# Tuning a minibinder against a histidine triad domain protein

The starting design is an 81-residue minibinder that meets its target, a histidine triad domain protein, mainly through helices 4 and 5 and nearby loops. All structures and binding changes here come from computer prediction, with nothing measured at the bench.

Target: MEKLVEDCLFCKIIRGEVPSYTVFENDDVKAFLDLSQVNPGHTLMVPKKHIVNLFDYTKEDAQQYLQYIPEIANAIKKAFPNVTAMNITTNNGKAANQVVMHSHIHFIPRFEGDGLKLMTRNNADKYDEAKYNEIAEKIKEQF

Starting design: GKSVEEKIDELVELAPKDVIESYKGFIDLLREYPEDFNKIAKAFSNLILSQRNTKYFQKGAEAYVSFAIRNGKYAAILYIV

In silico complex, binder last:
Amino acid sequence: MEKLVEDCLFCKIIRGEVPSYTVFENDDVKAFLDLSQVNPGHTLMVPKKHIVNLFDYTKEDAQQYLQYIPEIANAIKKAFPNVTAMNITTNNGKAANQVVMHSHIHFIPRFEGDGLKLMTRNNADKYDEAKYNEIAEKIKEQF
Amino acid sequence: GKSVEEKIDELVELAPKDVIESYKGFIDLLREYPEDFNKIAKAFSNLILSQRNTKYFQKGAEAYVSFAIRNGKYAAILYIV
Repeated sequence: MEKLVEDCLFCKIIRGEVPSYTVFENDDVKAFLDLSQVNPGHTLMVPKKHIVNLFDYTKEDAQQYLQYIPEIANAIKKAFPNVTAMNITTNNGKAANQVVMHSHIHFIPRFEGDGLKLMTRNNADKYDEAKYNEIAEKIKEQF
Repeated sequence: GKSVEEKIDELVELAPKDVIESYKGFIDLLREYPEDFNKIAKAFSNLILSQRNTKYFQKGAEAYVSFAIRNGKYAAILYIV
């Protein structure tokens, strides 16, 4: 078992100390229902290692824990015949609304006419080719 | 006296005018009516989630999570994850 911590909700769920509606579990990950149920079947997957968010994954962590995302996504899609799409998201950091500091992947089933709107904005009018090149170079320099 | 349901409704109606005061009211309600925890927690979490795109989300989430931990109500945190 990878390292778990005492005071983390997801670590407590992994240890069986807090109940959950588990939908998938193996040695690497546990997946269980999100209780808000944004759409029916809204599911969380957590690694069985206390990794705060994606910024803290090693390459090995990603290979070990994130490999199950397609399998879980497909099982949810098969369980609900009207589901034709899915948002798969993760909140990394307080400013991105991460509430529990243990990495988790949201699977949010989508269907035609579901009425769910994600807040977005378009700032394209503030950018030209020079500005895009500047941003792209800043990011490239960090590899 | 007012029922817990009526008190919840009043706090929900207050939120557009003063969300911080509504949060405080929900915390007080959770303390006063522990046997109604789930009902109050569902309404409070719904309010917090409605603030997801405002500066008030983090304050609400922190208050809710802190209360849940102090009172051993860990599973309720799954309402706002």

On helix 4, the binder's Phe57 rests against target Asn97 and Val99, while its Gln58 hydrogen-bonds to the backbone of target Lys94 and its Glu62 forms a salt bridge with that lysine. On helix 5, binder Tyr74, Ile77 and Leu78 cover a largely nonpolar patch including target Leu9, Ile13, Val18 and Leu35. The binder's last residue, Val81, nestles among target Phe10, Leu44 and His104.

All mutations are in the binder. Each design is built on and compared with the baseline, the best design so far.

## 1. R52W+Y79Q

Q: What does R52W+Y79Q do to predicted binding?

A: It makes little difference, so the baseline stays. In the loop, Trp52 adds contact with target Asn91 and Asn97 and keeps Arg52's hydrogen bond to the latter, which uses the binder's backbone. On helix 5, Gln79 lies against target Leu35 as the tyrosine does.

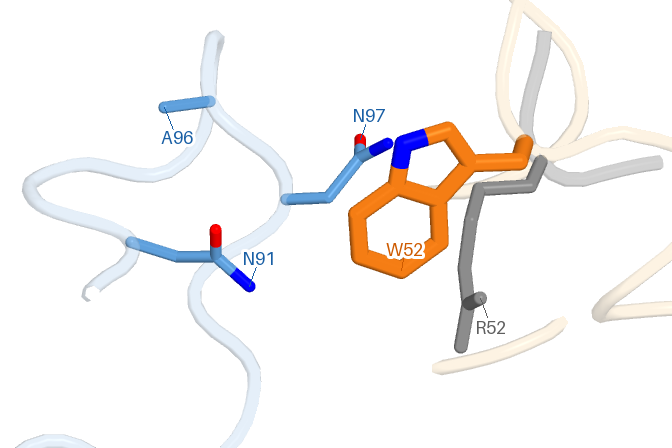
R52W near target Asn91 and Asn97, with the old side chain gray, the new one orange and target residues blue. Each close-up shows one of several predicted models, with close polar atoms joined by dashes; the text goes by what most predictions agree on, which may be fewer bonds.

## 2. Q58M+I69W+Y79K

Q: How does Q58M+I69W+Y79K compare?

A: The modelled interaction gets stronger, and this becomes the baseline. On helix 4, Met58 gives up glutamine's hydrogen bond but spreads across target Lys94, Asn97, Gln98 and Val99. Where Ile69 has no lasting contact, the broad Trp69 ring reaches target Asp7, Cys8, Leu9 and Lys12. Lys79 still touches target Leu35. Wider coverage plausibly outweighs a few contacts lost elsewhere, though no mutation is tested alone.

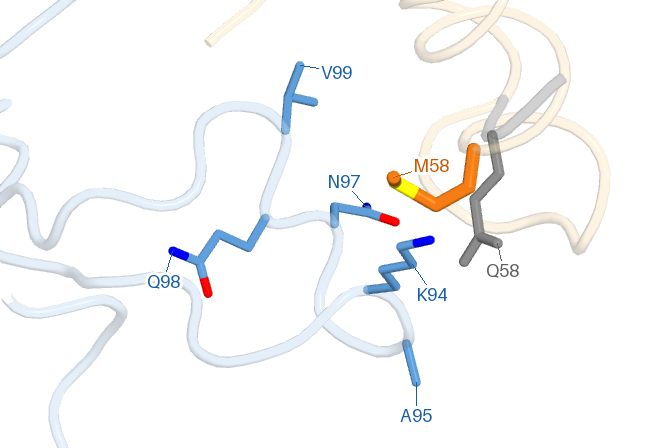
Q58M beside target Lys94, Asn97, Gln98 and Val99.

## 3. Y74K+L78M

Q: What happens with Y74K+L78M on helix 5?

A: The design is a far poorer predicted binder, with no reliable placement on the target. In the baseline, Tyr74 covers target Leu9 and Val18, and Leu78 fits among target Leu9, Ile13 and Leu35. A charged lysine and a more flexible methionine may suit this greasy patch badly.

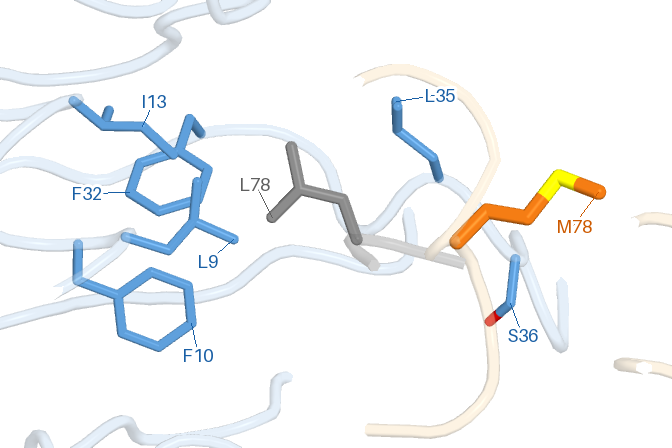
L78M overlaid on the baseline pose, near target Leu9, Ile13 and Leu35.

## 4. A61V+K79R

Q: Is A61V+K79R expected to help or hurt?

A: It is expected to hurt greatly. Val61 presses on target Val99, which alanine only grazes, while Arg79 loosens the lysine's contact with target Leu35. Binder Arg52 loses its hydrogen bond, and binder Met58 leaves target Asn97 and Gln98. Extra bulk at 61 may push helix 4 out of place.

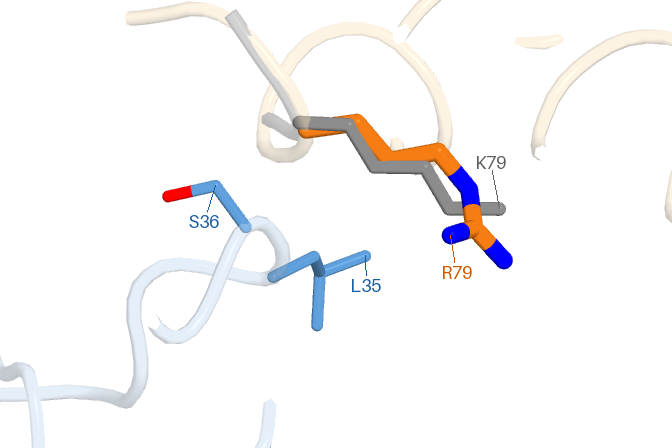
K79R beside target Leu35 and Ser36.

## 5. E62D+K79Q

Q: Where does E62D+K79Q land?

A: It comes out far behind in the prediction, and its pose is uncertain. Aspartate keeps Glu62's charge but is one carbon shorter, so it may struggle to reach target Lys94. Glutamine at 79, by target Leu35, is tolerated in design 1, which casts more suspicion on position 62.

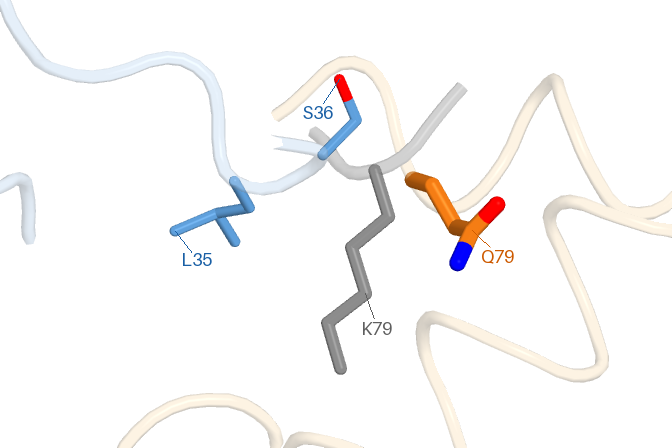
K79Q with target Leu35 and Ser36.

## 6. R52K+Y74D

Q: What follows from R52K+Y74D?

A: The modelled interaction gets much weaker, leaving no dependable pose. Lysine could still make Arg52's backbone hydrogen bond to target Asn97. The likelier cause is Asp74, a small charged group replacing a ring against target Leu9 and Val18.

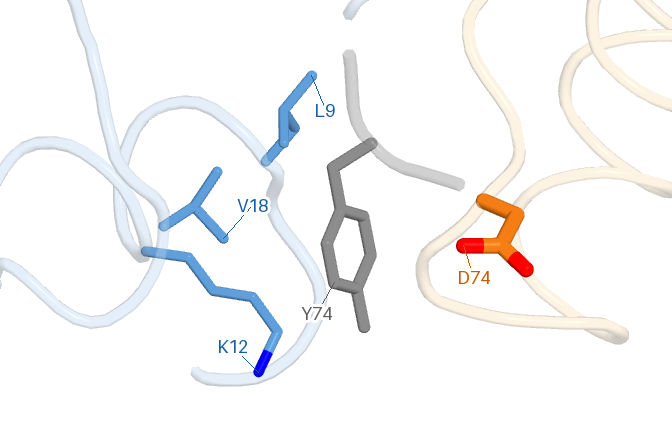
Y74D overlaid on the baseline pose, near target Leu9, Lys12 and Val18.

## 7. F57R+E62Y+Y74F

Q: How does F57R+E62Y+Y74F fare?

A: It is far inferior by the score, and cannot be placed with confidence. Arg57 puts charge where a ring meets target Val99, and Tyr62 cannot form the salt bridge to target Lys94. Phe74 only sheds a hydroxyl, but its effect is hidden among the others.

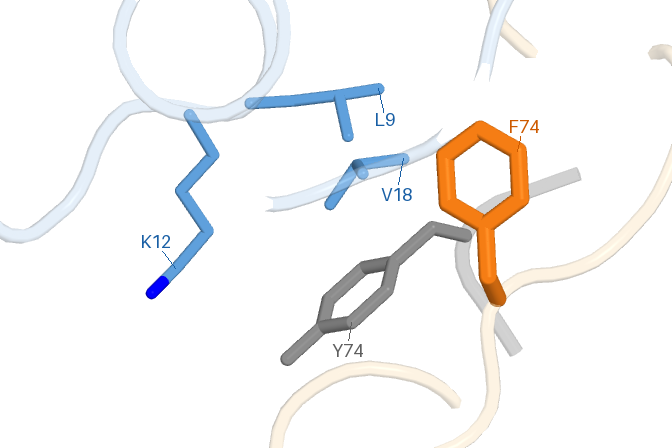
Y74F overlaid on the baseline pose, near target Leu9, Lys12 and Val18.

## 8. F57L+E62Q

Q: And F57L+E62Q, both on helix 4?

A: This pair falls far behind in the prediction, without a settled pose. Leucine stays nonpolar but lacks Phe57's flat face for target Asn97 and Val99. Glutamine matches Glu62's length but offers target Lys94 no charge. Either loss could matter.

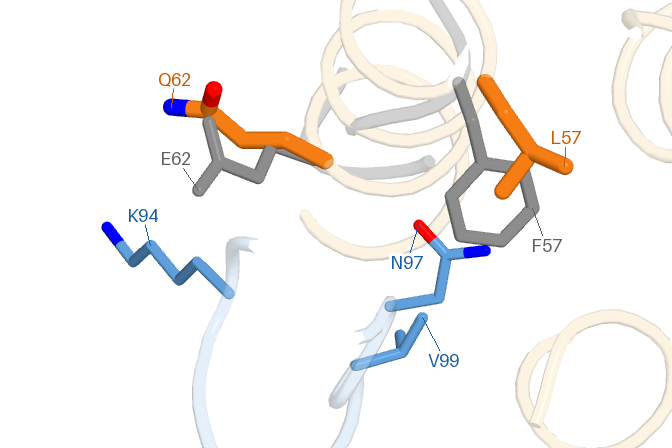
E62Q and F57L overlaid on the baseline pose, near target Lys94, Asn97 and Val99.

## 9. N53S+L78Y

Q: What is the effect of N53S+L78Y?

A: The result is a much poorer predicted binder, with an unresolved position on the target. Serine shortens a loop side chain that touches target Met119. Tyrosine may not fit leucine's space, and could disturb the backbone hydrogen bond between binder residue 78 and target Leu35.

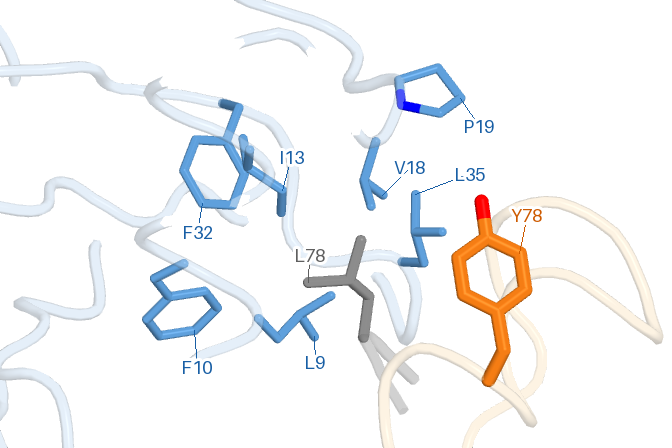
L78Y overlaid on the baseline pose, near target Leu9, Ile13, Phe32 and Leu35.

## 10. M58I+A61N+E62M

Q: How does helix 4 respond to M58I+A61N+E62M?

A: The modelled interaction weakens sharply, and no trustworthy pose emerges. Branched Ile58 lacks methionine's reach, Asn61 brings a polar group toward target Val99, and Met62 removes the charge paired with target Lys94. Their shares cannot be separated.

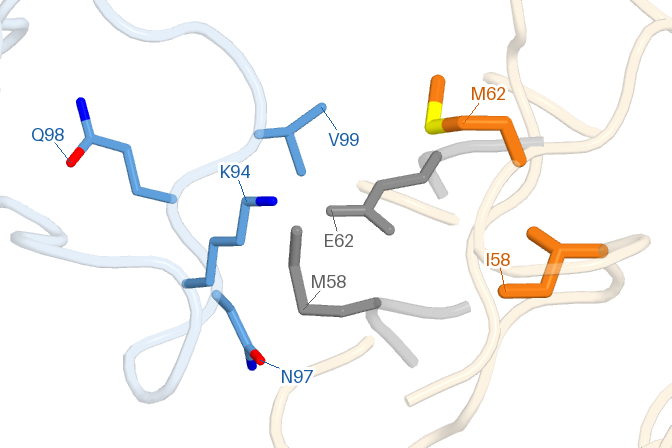
M58I and E62M overlaid on the baseline pose, near target Lys94, Asn97, Gln98 and Val99.

## 11. F57L+W69D+Y74N

Q: What does the prediction make of F57L+W69D+Y74N?

A: It puts the design far behind and finds no convincing placement. Three aromatic rings vanish together, probably uncovering target Val99, Leu9 and Val18. Asp69 may also be repelled by target Asp7.

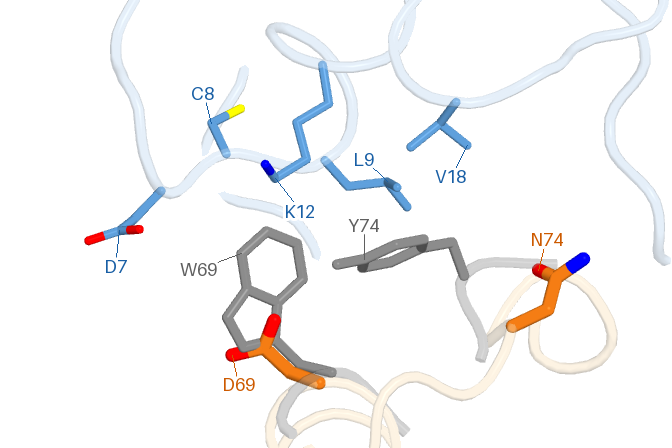
W69D and Y74N overlaid on the baseline pose, near target Asp7, Leu9, Lys12 and Val18.

## 12. N38D+Y64F

Q: What comes of N38D+Y64F, on helices 3 and 4?

A: The design is a better predicted binder and takes over as the baseline. Neither position touches the target consistently, before or after, so direct contacts do not explain the gain. Elsewhere, binder Ala61 settles against target Val99, Val81 regains target Leu44, and Tyr74 trades target Leu9 for Lys12, suggesting a subtle change in seating.

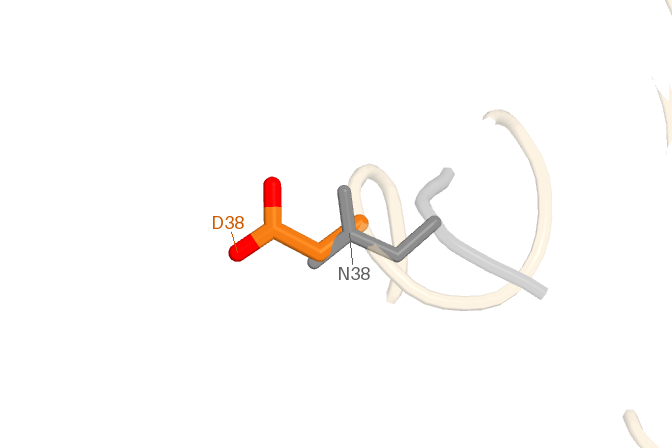
N38D, with no target residue near enough to draw.

## 13. F57L+A75H

Q: Which way does F57L+A75H move the prediction?

A: The pair is expected to hurt badly, and the pose becomes uncertain. His75 adds a polar ring where alanine just brushes target Val18 and Leu35. Leu57 recurs from designs 8 and 11, strengthening the inference that target Asn97 and Val99 favor phenylalanine.

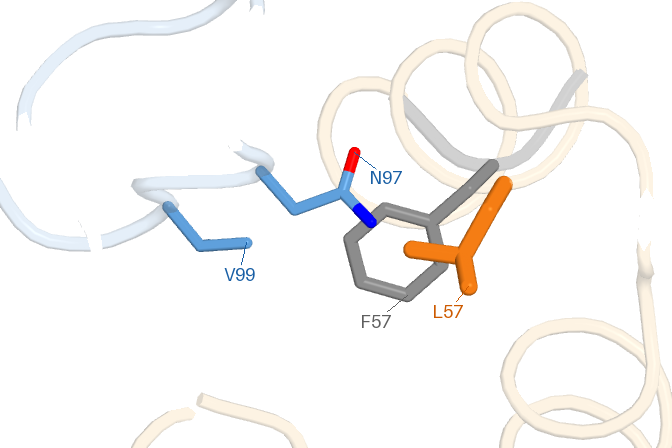
F57L overlaid on the baseline pose, near target Asn97 and Val99.

## 14. S45A+A75M

Q: How does S45A+A75M perform?

A: It is superior by the score and becomes the baseline. Met75 extends from helix 5 to target Pro19, a nonpolar contact alanine does not make. Position 45 has no regular target contact either way, though alanine may stabilize helix 3. Both could contribute.

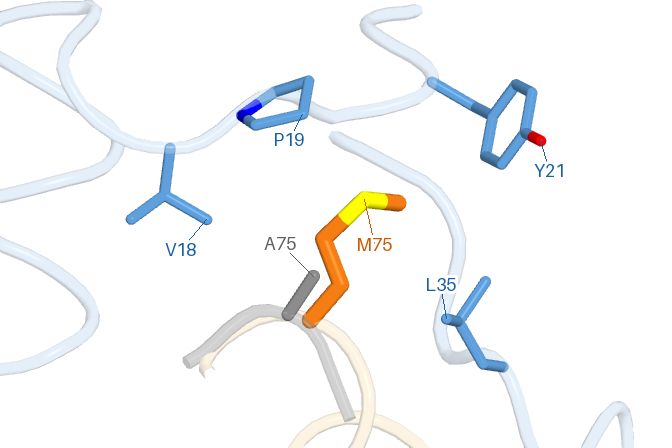
A75M among target Val18, Pro19, Tyr21 and Leu35.

## 15. F57E+E62Q+I80Y

Q: What should we expect from F57E+E62Q+I80Y?

A: The modelled interaction gets far weaker. Glu57 loses the ring's contacts with target Asn97 and Val99, and Gln62 merely skims target Lys94. Tyr80, like isoleucine, hardly meets target Val99. Binder Arg52, Met58 and Ala61 also lose contacts, suggesting that this side of the interface loosens despite gains elsewhere.

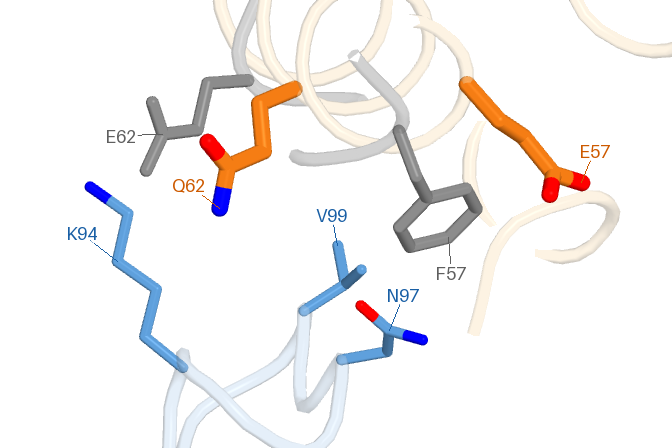
F57E and E62Q with target Lys94, Asn97 and Val99.

## 16. S66D+I80V

Q: Where does S66D+I80V stand?

A: It comes out about level in the prediction, and the baseline stays. Position 66 on helix 4 has no persistent target contact with either side chain, and Val80 grazes target Val99 as isoleucine does. Binder Val81 slips off target Leu44 at no apparent cost.

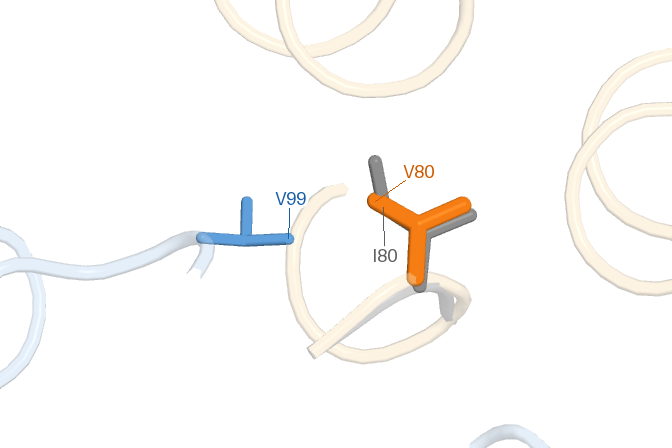
I80V next to target Val99.

## 17. P16E+S66D

Q: What about P16E+S66D?

A: Predicted binding is essentially unchanged, so neither mutation is kept. Position 16 on helix 1, like 66, makes no steady contact before or after, which probably explains why added charge is tolerated.

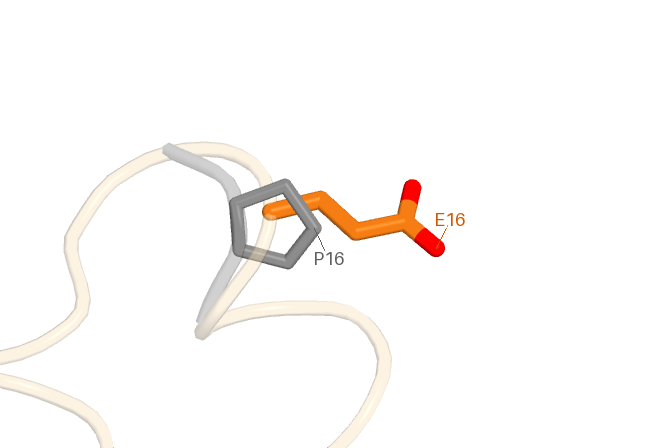
P16E, with no target residue close enough to show.

## 18. E62D+I77L+V81I

Q: How does E62D+I77L+V81I rank?

A: It is inferior by the score. Ile81 keeps valine's contacts and adds target Val100 and His106, and Leu77 still meets target Leu9. However, Asp62 loses the salt bridge to target Lys94, the likely cost, and binder Leu78 leaves target Phe32. The pose survives, so E62D may not wholly explain design 5.

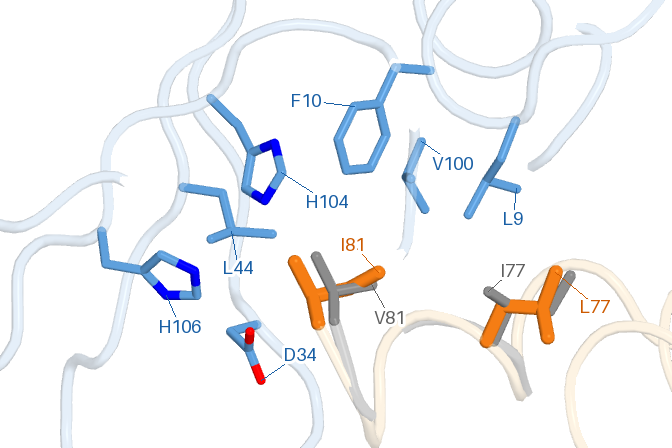
V81I and I77L among target Leu9, Phe10, Leu44, Val100, His104 and His106.

## 19. L49F+F57L+V65F

Q: What does L49F+F57L+V65F bring?

A: It gives a far poorer predicted binder with no credible pose. Leu49 and Val65 only brush target Ser36 and Val99, respectively, and phenylalanines there may crowd the interface or the binder's fold. Leu57 again removes the ring from target Asn97 and Val99.

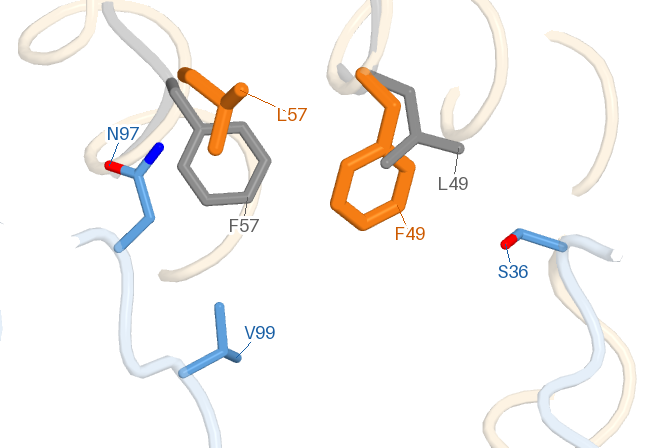
F57L and L49F overlaid on the baseline pose, near target Ser36, Asn97 and Val99.

## What this target wants

Design 14 is the best overall, a far better predicted binder than the start, with a confidently modelled interface. It carries N38D+S45A+Q58M+Y64F+I69W+A75M+Y79K.

Final design: GKSVEEKIDELVELAPKDVIESYKGFIDLLREYPEDFDKIAKAFANLILSQRNTKYFMKGAEAFVSFAWRNGKYMAILKIV

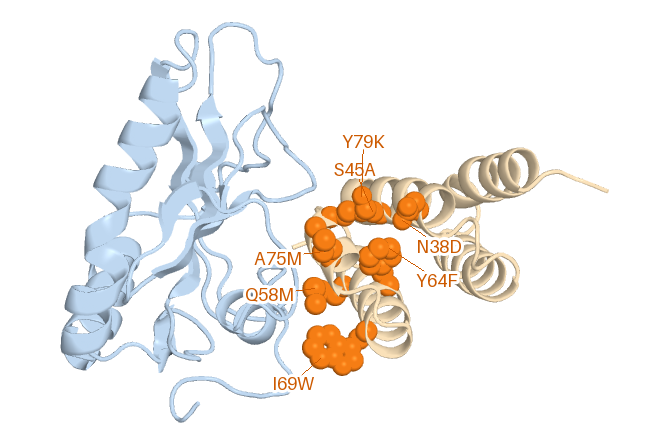
The final complex, with the target pale blue, the binder pale orange and side chains that differ from the start as orange spheres.

Against the target loop from Lys94 to Val99, the predictions favor an aromatic Phe57, a long, flexible Met58, a small Ala61 and Glu62, which has both the charge and the reach for target Lys94.

On the target's nonpolar patch, they favor binder Trp69 and Tyr74 around target Leu9, Lys12 and Val18, Met75 reaching target Pro19, and aliphatic residues at 77, 78 and 81. Binder Leu78 supplies both packing and a backbone hydrogen bond. Binder positions 16, 66 and 80 appear tolerant.

The predictions disfavor losing the ring at 57, shortening or neutralizing Glu62, putting charged or small polar residues at 69 or 74, and replacing Leu78. Because mutations always come in groups, these preferences are inferences, best supported where the pattern repeats, at 57, 62 and 74.